Student: The target is the FMN reductase (NADH) NtaB from Alphaproteobacteria: MQSLNFDPAETDPRAFREALGRFATGITVVTCATPTGPLGITANSFASVSLDPPLVLWSPAKGSSRYPFFAAASHFAIHVIAEEQRGICNGFARSGDAFDDIDWETGLNGVPLINNCLSRFECETSAVHDGGDHSIVVAKVTRVTTRPGTPLLFHGGQYGGFAAD

The starting nanobody is: QVQLVETGGGLVQPGGSLRLSCTASGFTSDNYYDHWVRQAPGKGLEWLSSISEDSRYISYADSVKGRFTISRDNAKNTLYLQMNSLQPDDTAVYFCARIELRKTGPGKHYWGQGTQVTVSS

Predicted complex (target, then binder):
Amino acid sequence: MQSLNFDPAETDPRAFREALGRFATGITVVTCATPTGPLGITANSFASVSLDPPLVLWSPAKGSSRYPFFAAASHFAIHVIAEEQRGICNGFARSGDAFDDIDWETGLNGVPLINNCLSRFECETSAVHDGGDHSIVVAKVTRVTTRPGTPLLFHGGQYGGFAAD
Amino acid sequence: QVQLVETGGGLVQPGGSLRLSCTASGFTSDNYYDHWVRQAPGKGLEWLSSISEDSRYISYADSVKGRFTISRDNAKNTLYLQMNSLQPDDTAVYFCARIELRKTGPGKHYWGQGTQVTVSS
Repeated sequence: MQSLNFDPAETDPRAFREALGRFATGITVVTCATPTGPLGITANSFASVSLDPPLVLWSPAKGSSRYPFFAAASHFAIHVIAEEQRGICNGFARSGDAFDDIDWETGLNGVPLINNCLSRFECETSAVHDGGDHSIVVAKVTRVTTRPGTPLLFHGGQYGGFAAD
Repeated sequence: QVQLVETGGGLVQPGGSLRLSCTASGFTSDNYYDHWVRQAPGKGLEWLSSISEDSRYISYADSVKGRFTISRDNAKNTLYLQMNSLQPDDTAVYFCARIELRKTGPGKHYWGQGTQVTVSS
């Protein structure tokens, strides 16, 4: 078995992306209100930051047409996607307005809320930092809705499920 | 104290081209992201295109992809929108905007006054 060793700045960006993909993640959908309606985006950059105060982060790509709305949002929601909700994941990967066939409602501050996700974090933006080709959005969590279930996972560029011992 | 000023609007025939400019002054942050938005008569705001401060990250709305090109000249503090193949439904007031990324709160939008573009035969 041979290890690959490289400088990411001097190599095809695909090699770095593949190395990052060795870290398995869940899948989220992030939502906010816009002047023309609800907006959502599928992302796997979610992380916890702090318990006190309750902070989370995620990282929108600057190259996305959806980025300006999320960078300027005062309020938004992050939804942890269940294994059976892969259709929601796929919808918001393709389009920001994929609300027509899902169960959602308008929440506080106009934030679109998707129902029946494993966890839903209603957020107030605390800061937006530069992260190169992404921004880092740090937010205070003001309300949590959560249920039991099995997450949709992402690893090596592929979706999968979780199986506990 | 900060200001964005659009120029270059006007009347153009269908199929024509126009280049908008947006000059920024008074800004001290180097942590920002610029974009163009338009508002057609009786309509809401429509985002068109965005560009990072170093021009490395660029995006377009589907409605203008292939016809419009965003660029910037940082030596002149100027943002550009080259608009080709203009049609009557491109008639709108065009605004440039800057989002300053902030260590406290969401990014902050700054807006220009807008410049009128009219596409009519």

All structures and effects on binding here are computed, not measured, and may be mistaken.

Numbering each chain sequentially, what does the binder mutation K103I in CDR3 do?

Tutor: It ranks better and becomes the incumbent. The lysine only brushes target S126, A127 and H129, whereas I103 makes a backbone-to-backbone hydrogen bond with V128, on a target strand. Isoleucine favors an extended backbone, which may help this pairing. Elsewhere, binder S59, I99 and L101 gain contacts with target S65, F69 and Y67, respectively. Binder Y33 stops packing against target K62, and binder Y57 leaves target G132 and D133.

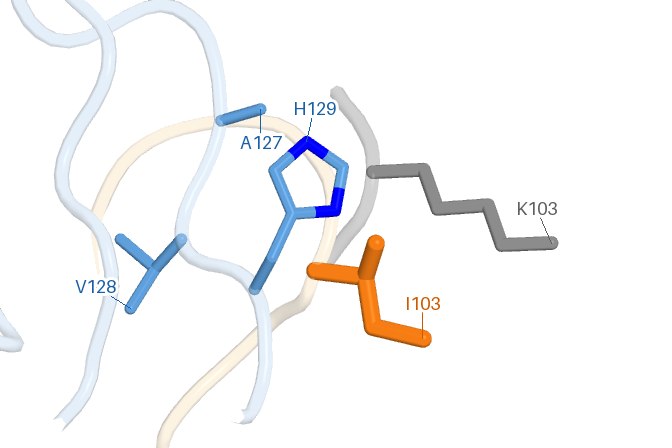
K103I near target A127, V128 and H129, with the old side chain gray, the new one orange and target residues blue. Here and below, any dashes link polar atoms that lie close in one sampled model; the description keeps to bonds found in a majority of the models.

Student: With I103 carried forward, what about I99P, also in CDR3?

Tutor: That mutant comes out far behind in the prediction. I99 rests against P68 and F69 on a target helix, and with proline the binder has no reliable placement. Proline probably covers this hydrophobic patch less well, and it also restricts the loop's backbone.

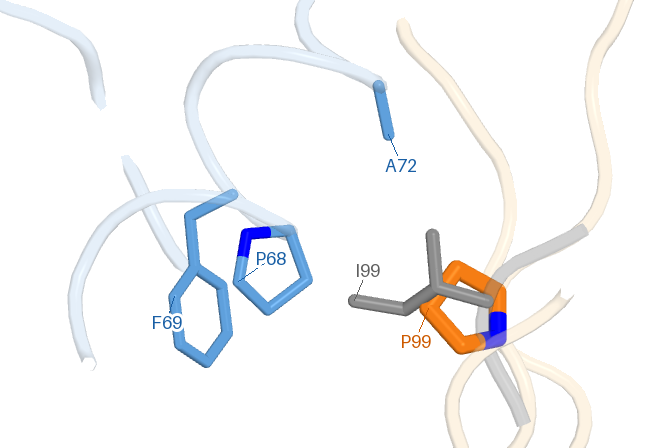
I99P laid onto the incumbent's pose, beside target P68, F69 and A72.

Student: How does Y57P in CDR2 fare together with G107Y in CDR3?

Tutor: The pair ranks far worse. In the incumbent, Y57 lies against target K62 and G63, while G107 shares a backbone hydrogen bond with target A72. The mutant's position is uncertain. Losing the aromatic ring at 57 could hurt, as could crowding at 107.

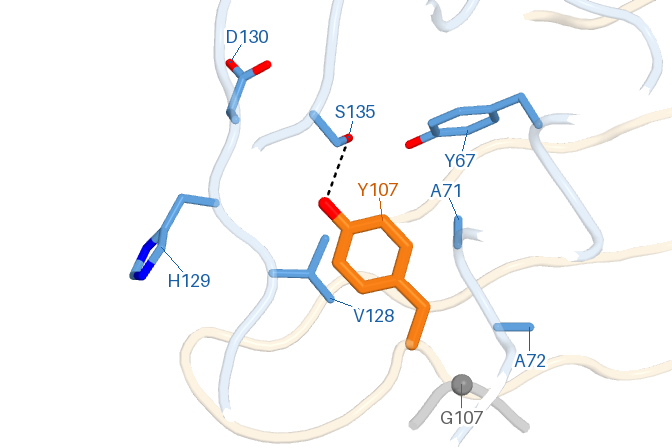
G107Y with target residues including Y67, A71, A72 and V128.

Student: And S50D in CDR2 with G107K?

Tutor: This one falls far behind, with no dependable binding geometry. Binder S50 only grazes target P68, so aspartate would bring a charge close to a nonpolar patch. Lysine adds a long side chain where G107 bonds to target A72. Either mutation could be responsible.

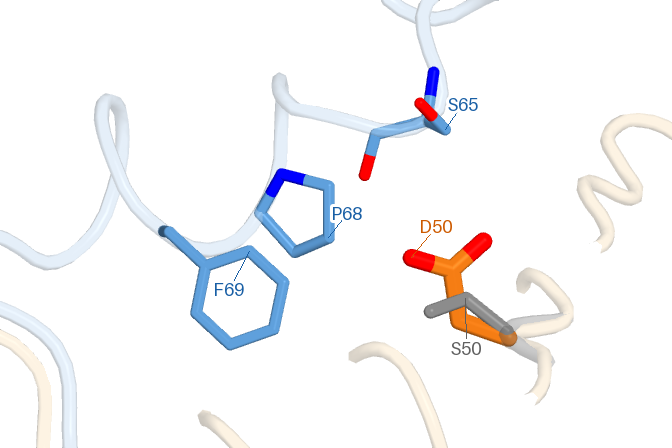
S50D superimposed on the incumbent's pose, near target S65, P68 and F69.

Student: What happens with E100Q and I103K in CDR3?

Tutor: The mutant ranks worse. Neither residue at 100 keeps a steady hold on the target. The restored K103 leans on target H129, and the backbone bond to target V128 shifts to binder R102, as in the starting design. Binder Y33 trades packing against target P68 for K62, and binder Y57 regains target D133, while binder L45 and S59 lose target P35 and S65. This largely mirrors K103I, so position 103 is the likelier cause.

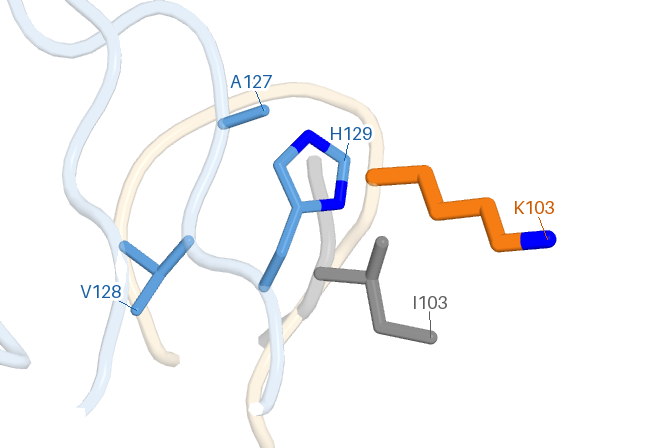
I103K beside target A127, V128 and H129.

Student: What about Y33N in CDR1 plus G105E in CDR3?

Tutor: They come out far behind, and the prediction cannot place the binder with confidence. Y33 hydrogen-bonds to the backbone of target K62 and sits against Y67 and P68; asparagine is probably too short to do both. Binder G105 pairs with the backbone of target S126, an approach that glutamate might disturb.

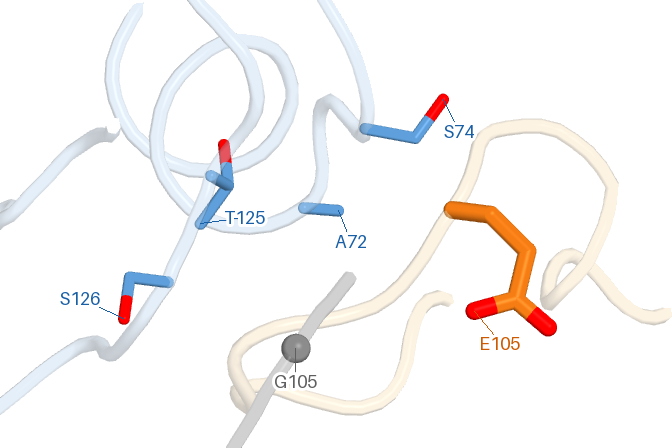
G105E laid onto the incumbent's pose, with target A72, S74, T125 and S126.

Student: How do N31D in CDR1 and T104V in CDR3 do?

Tutor: Together they rank far worse, leaving no trustworthy model of the complex. Binder N31 has no consistent target contact and T104 only skims target S126, so the contacts do not explain this result.

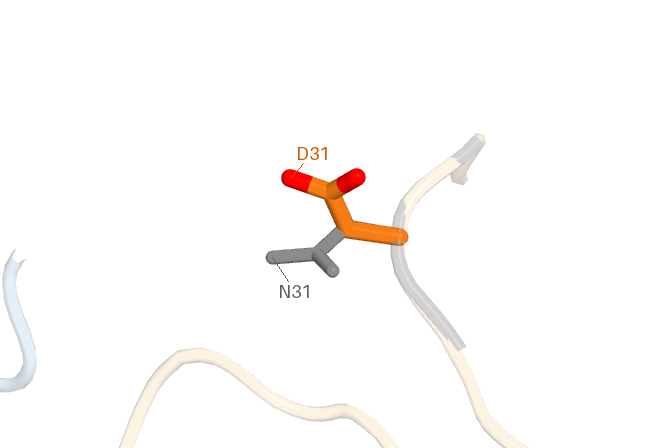
N31D on the incumbent's pose, with no target residue close enough to draw.

Student: What does P106L in CDR3 do alone?

Tutor: It puts the design far behind. P106 nestles against S74 in a target loop, and the leucine mutant finds no convincing fit. Leucine may be too large there, or may change how the binder's loop turns.

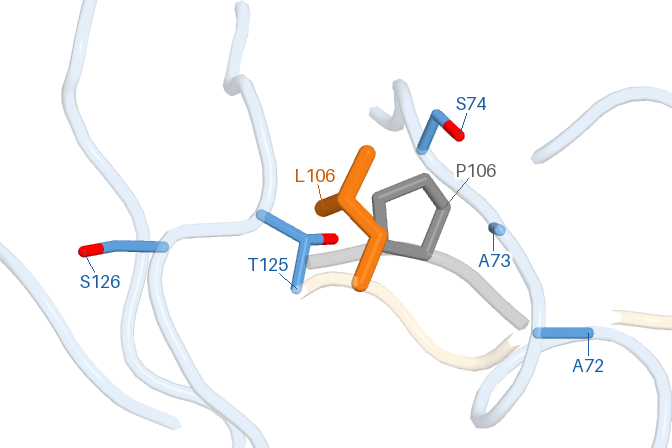
P106L among target A72, A73, S74, T125 and S126.

Student: And R102T, in the same loop?

Tutor: It ranks far worse, with the binder's placement in doubt. In the incumbent, R102 has only a glancing contact with target V128, too little to account for the drop. An effect on the shape of CDR3 is possible.

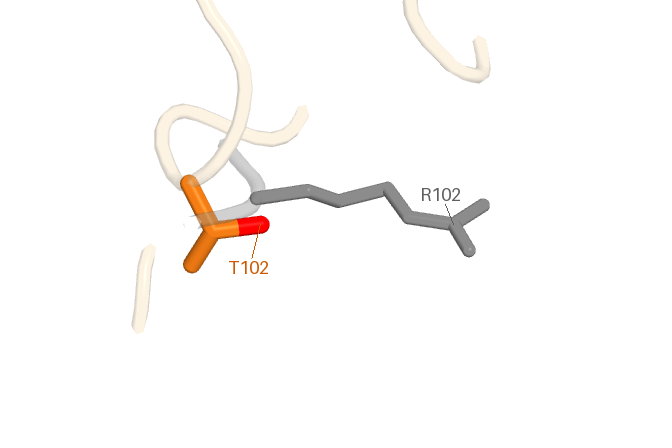
R102T overlaid on the incumbent's pose, with no target residue near enough to show.

Student: How about G105N?

Tutor: The prediction puts it far behind. The glycine's backbone hydrogen bond with target S126 disappears, and asparagine merely brushes target S74, T125 and S126. Glycine may allow a close approach or a backbone conformation that larger residues cannot easily match, which would also fit the mutant containing G105E.

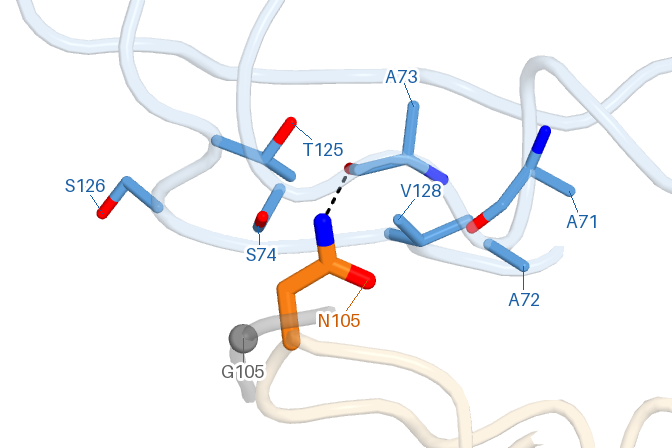
G105N with target residues including S74, T125 and S126.

Student: What comes of combining Y33I and G107S?

Tutor: That combination ranks far worse and has no well-defined pose. Isoleucine is hydrophobic, but lacks the tyrosine's ring for target Y67 and P68 and its hydroxyl for hydrogen bonding. Even serine might crowd the backbone bond to target A72, though the two effects cannot be separated.

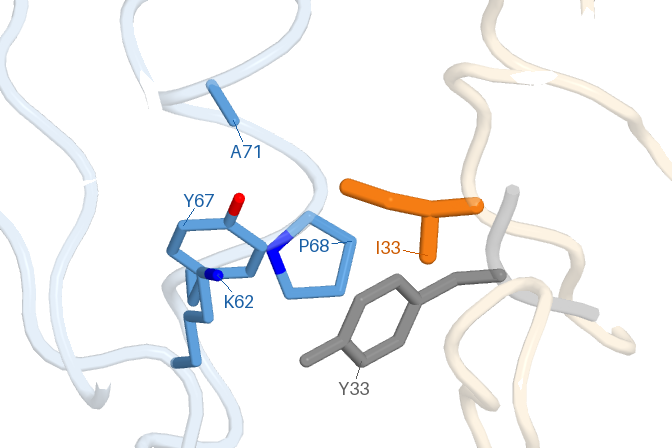
Y33I beside target K62, Y67, P68 and A71.

Student: And Y57W with S59L, both in CDR2?

Tutor: They land far behind the incumbent. Y57 and S59 lie along a polar target loop, the first at K62 and G63, the second at S65. No reliable arrangement emerges for the mutant. Larger, greasier side chains may suit that surface poorly.

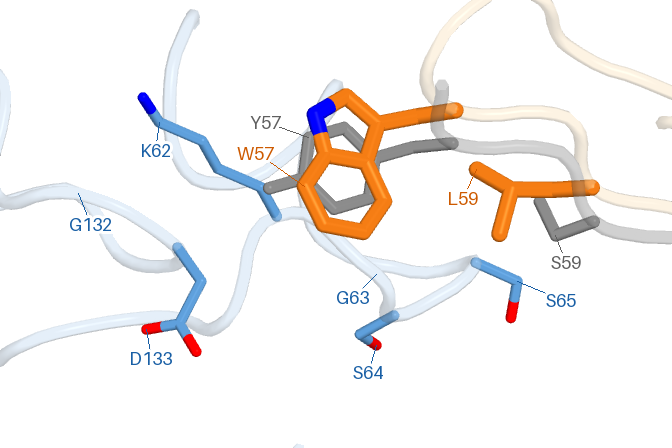
Y57W and S59L near target K62 through S65, G132 and D133.

Student: Where does Y33R with I99V rank?

Tutor: Far worse, and the binding mode is unresolved. Arginine replaces the ring that meets target Y67 and P68 and could put a positive charge near target K62. Valine shortens the side chain that reaches target P68 and F69. Both plausibly loosen the fit around the helix.

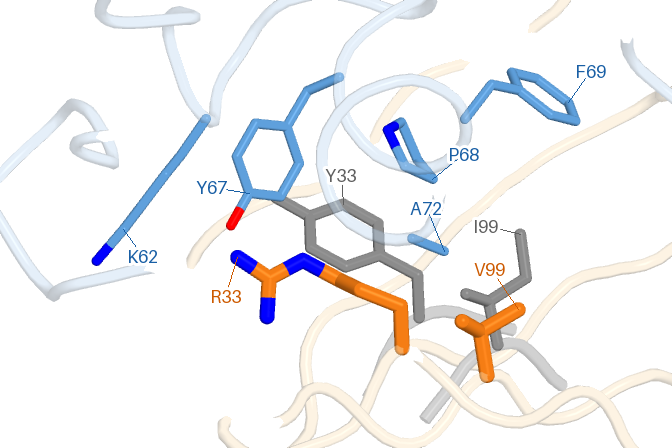
Y33R and I99V with target K62, Y67, P68, F69 and A72.

Student: What about S59N with P106G?

Tutor: This mutant comes out ahead and becomes the incumbent. N59 keeps the contact with target S65 and adds a hydrogen bond to the backbone of target G63, perhaps because its amide reaches farther than serine's hydroxyl. G106 gives up proline's packing against target S74 and only skims A72, A73 and S74, but may let the loop turn more easily. Neither mutation appears alone, so the credit cannot be assigned.

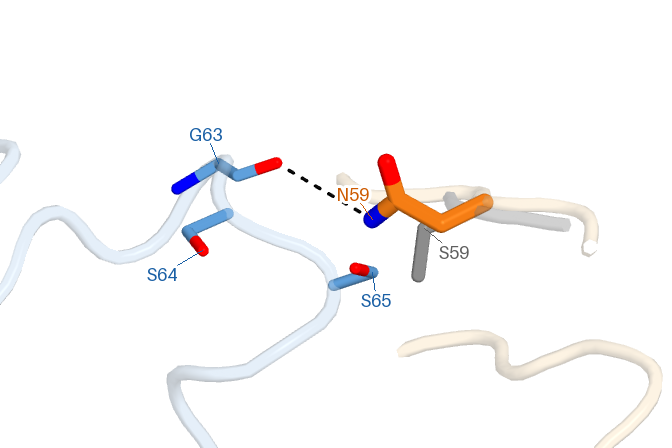
S59N beside target G63, S64 and S65.

Student: With N59, I103 and G106 in place, what does G107V do?

Tutor: It ranks far worse. G107 still bonds to the backbone of target A72, and with valine the binder has no settled position. The mutants carrying tyrosine, lysine or serine here all have a second mutation, but this one isolates the site. All fit a need for glycine's small size or backbone freedom.

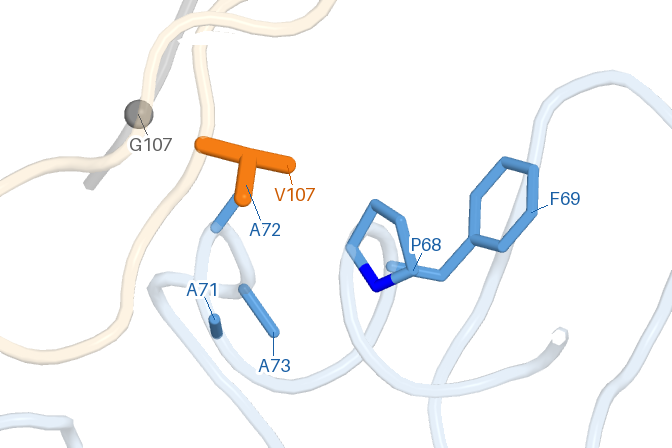
G107V laid onto the incumbent's pose, near target P68, F69, A71, A72 and A73.

Student: And G106L with H109W in CDR3?

Tutor: The pair comes out far behind, with no credible placement. G106 sits lightly by target A72 through S74, and binder H109 rests on target P35. Tryptophan may be too bulky, but leucine at 106 already ranks poorly in P106L and could be enough by itself.

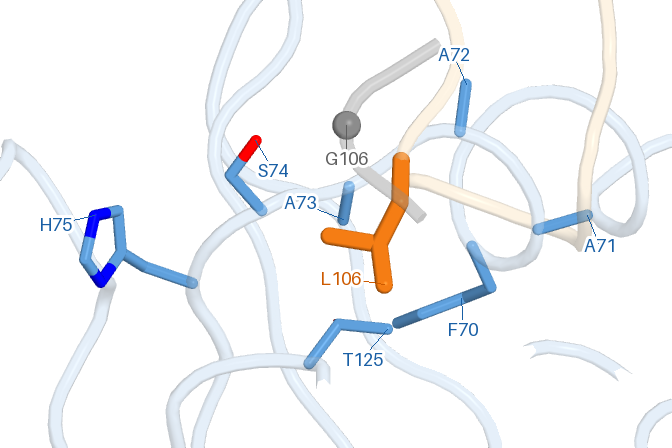
G106L on the incumbent's pose, with target F70 through H75 and T125.

Student: What happens with Y33Q and the CDR3 mutation L101E?

Tutor: The design ranks far worse and adopts a different pose. Q33 keeps none of the tyrosine's steady contacts with target K62, Y67 and P68. Binder L101 fits against target Y67, A71 and A72, whereas E101 meets target A93 and R94. Burying a charge on the original nonpolar patch would probably be costly, although losing Y33 may also drive the move.

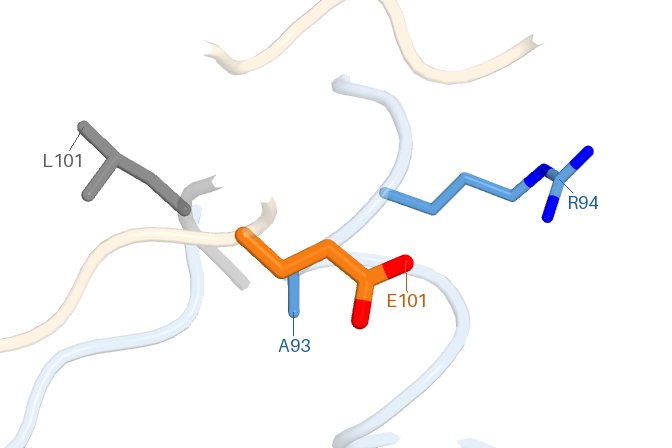
L101E near target A93 and R94, with the old binder laid onto the new pose.

Student: How does Y33M with I103Y fare?

Tutor: It comes out far behind. Y103 keeps the backbone bond with target V128. M33 still touches target P68, but loses both the hydrogen bond to K62 and the contact with Y67. Those losses point toward position 33, though a cost from the larger residue at 103 remains possible.

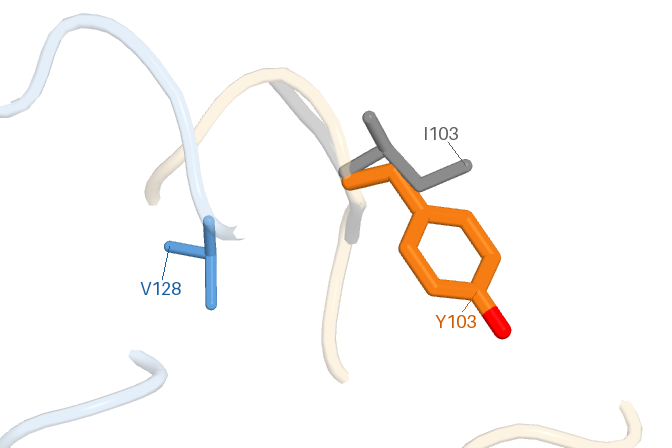
I103Y beside target V128.

Student: Which design is best overall?

Tutor: The incumbent carrying S59N, K103I and P106G. It ranks far better than the start, and its predicted interface is moderately confident. Its sequence is: QVQLVETGGGLVQPGGSLRLSCTASGFTSDNYYDHWVRQAPGKGLEWLSSISEDSRYINYADSVKGRFTISRDNAKNTLYLQMNSLQPDDTAVYFCARIELRITGGGKHYWGQGTQVTVSS

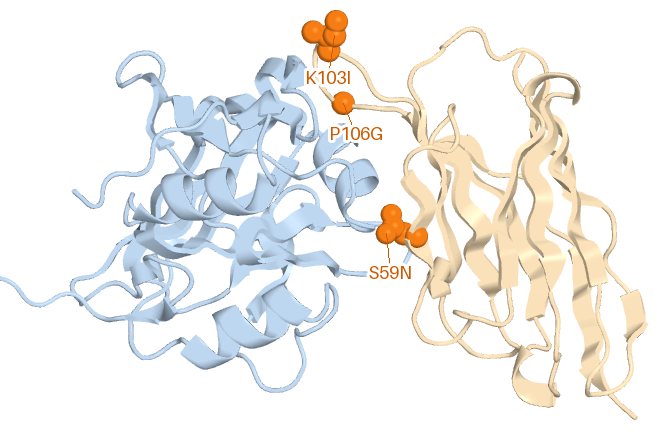
The whole final complex, with the target pale blue, the binder pale orange and side chains that differ from the start as orange spheres.

Student: So what does this target want from a binder?

Tutor: The predictions favor hydrophobic and aromatic cover for the target helix. Binder I99 and H35 meet target P68 and F69, binder L101 meets target Y67, A71 and A72, and framework W47 spans target S65 and F69. Tyrosine suits binder position 33, combining packing on that helix with a hydrogen bond to target K62, although every replacement for it comes with a second mutation. Binder L45, H109 and W111 gather around target P35.

Around this core, the predictions favor hydrogen bonds to the target's backbone: binder I103 to V128, binder G107 to A72, and the polar N59 to G63, with binder Y57 lying alongside. They also favor glycine at binder positions 105 and 107, and at 106 when paired with N59.

They disfavor added bulk in that glycine stretch, proline at 99 and threonine at 102, even though R102 makes little contact. Less certainly, since the evidence comes from paired mutations, they argue against charges beside the nonpolar helix patch and larger hydrophobic residues against the target's K62 to S65 loop.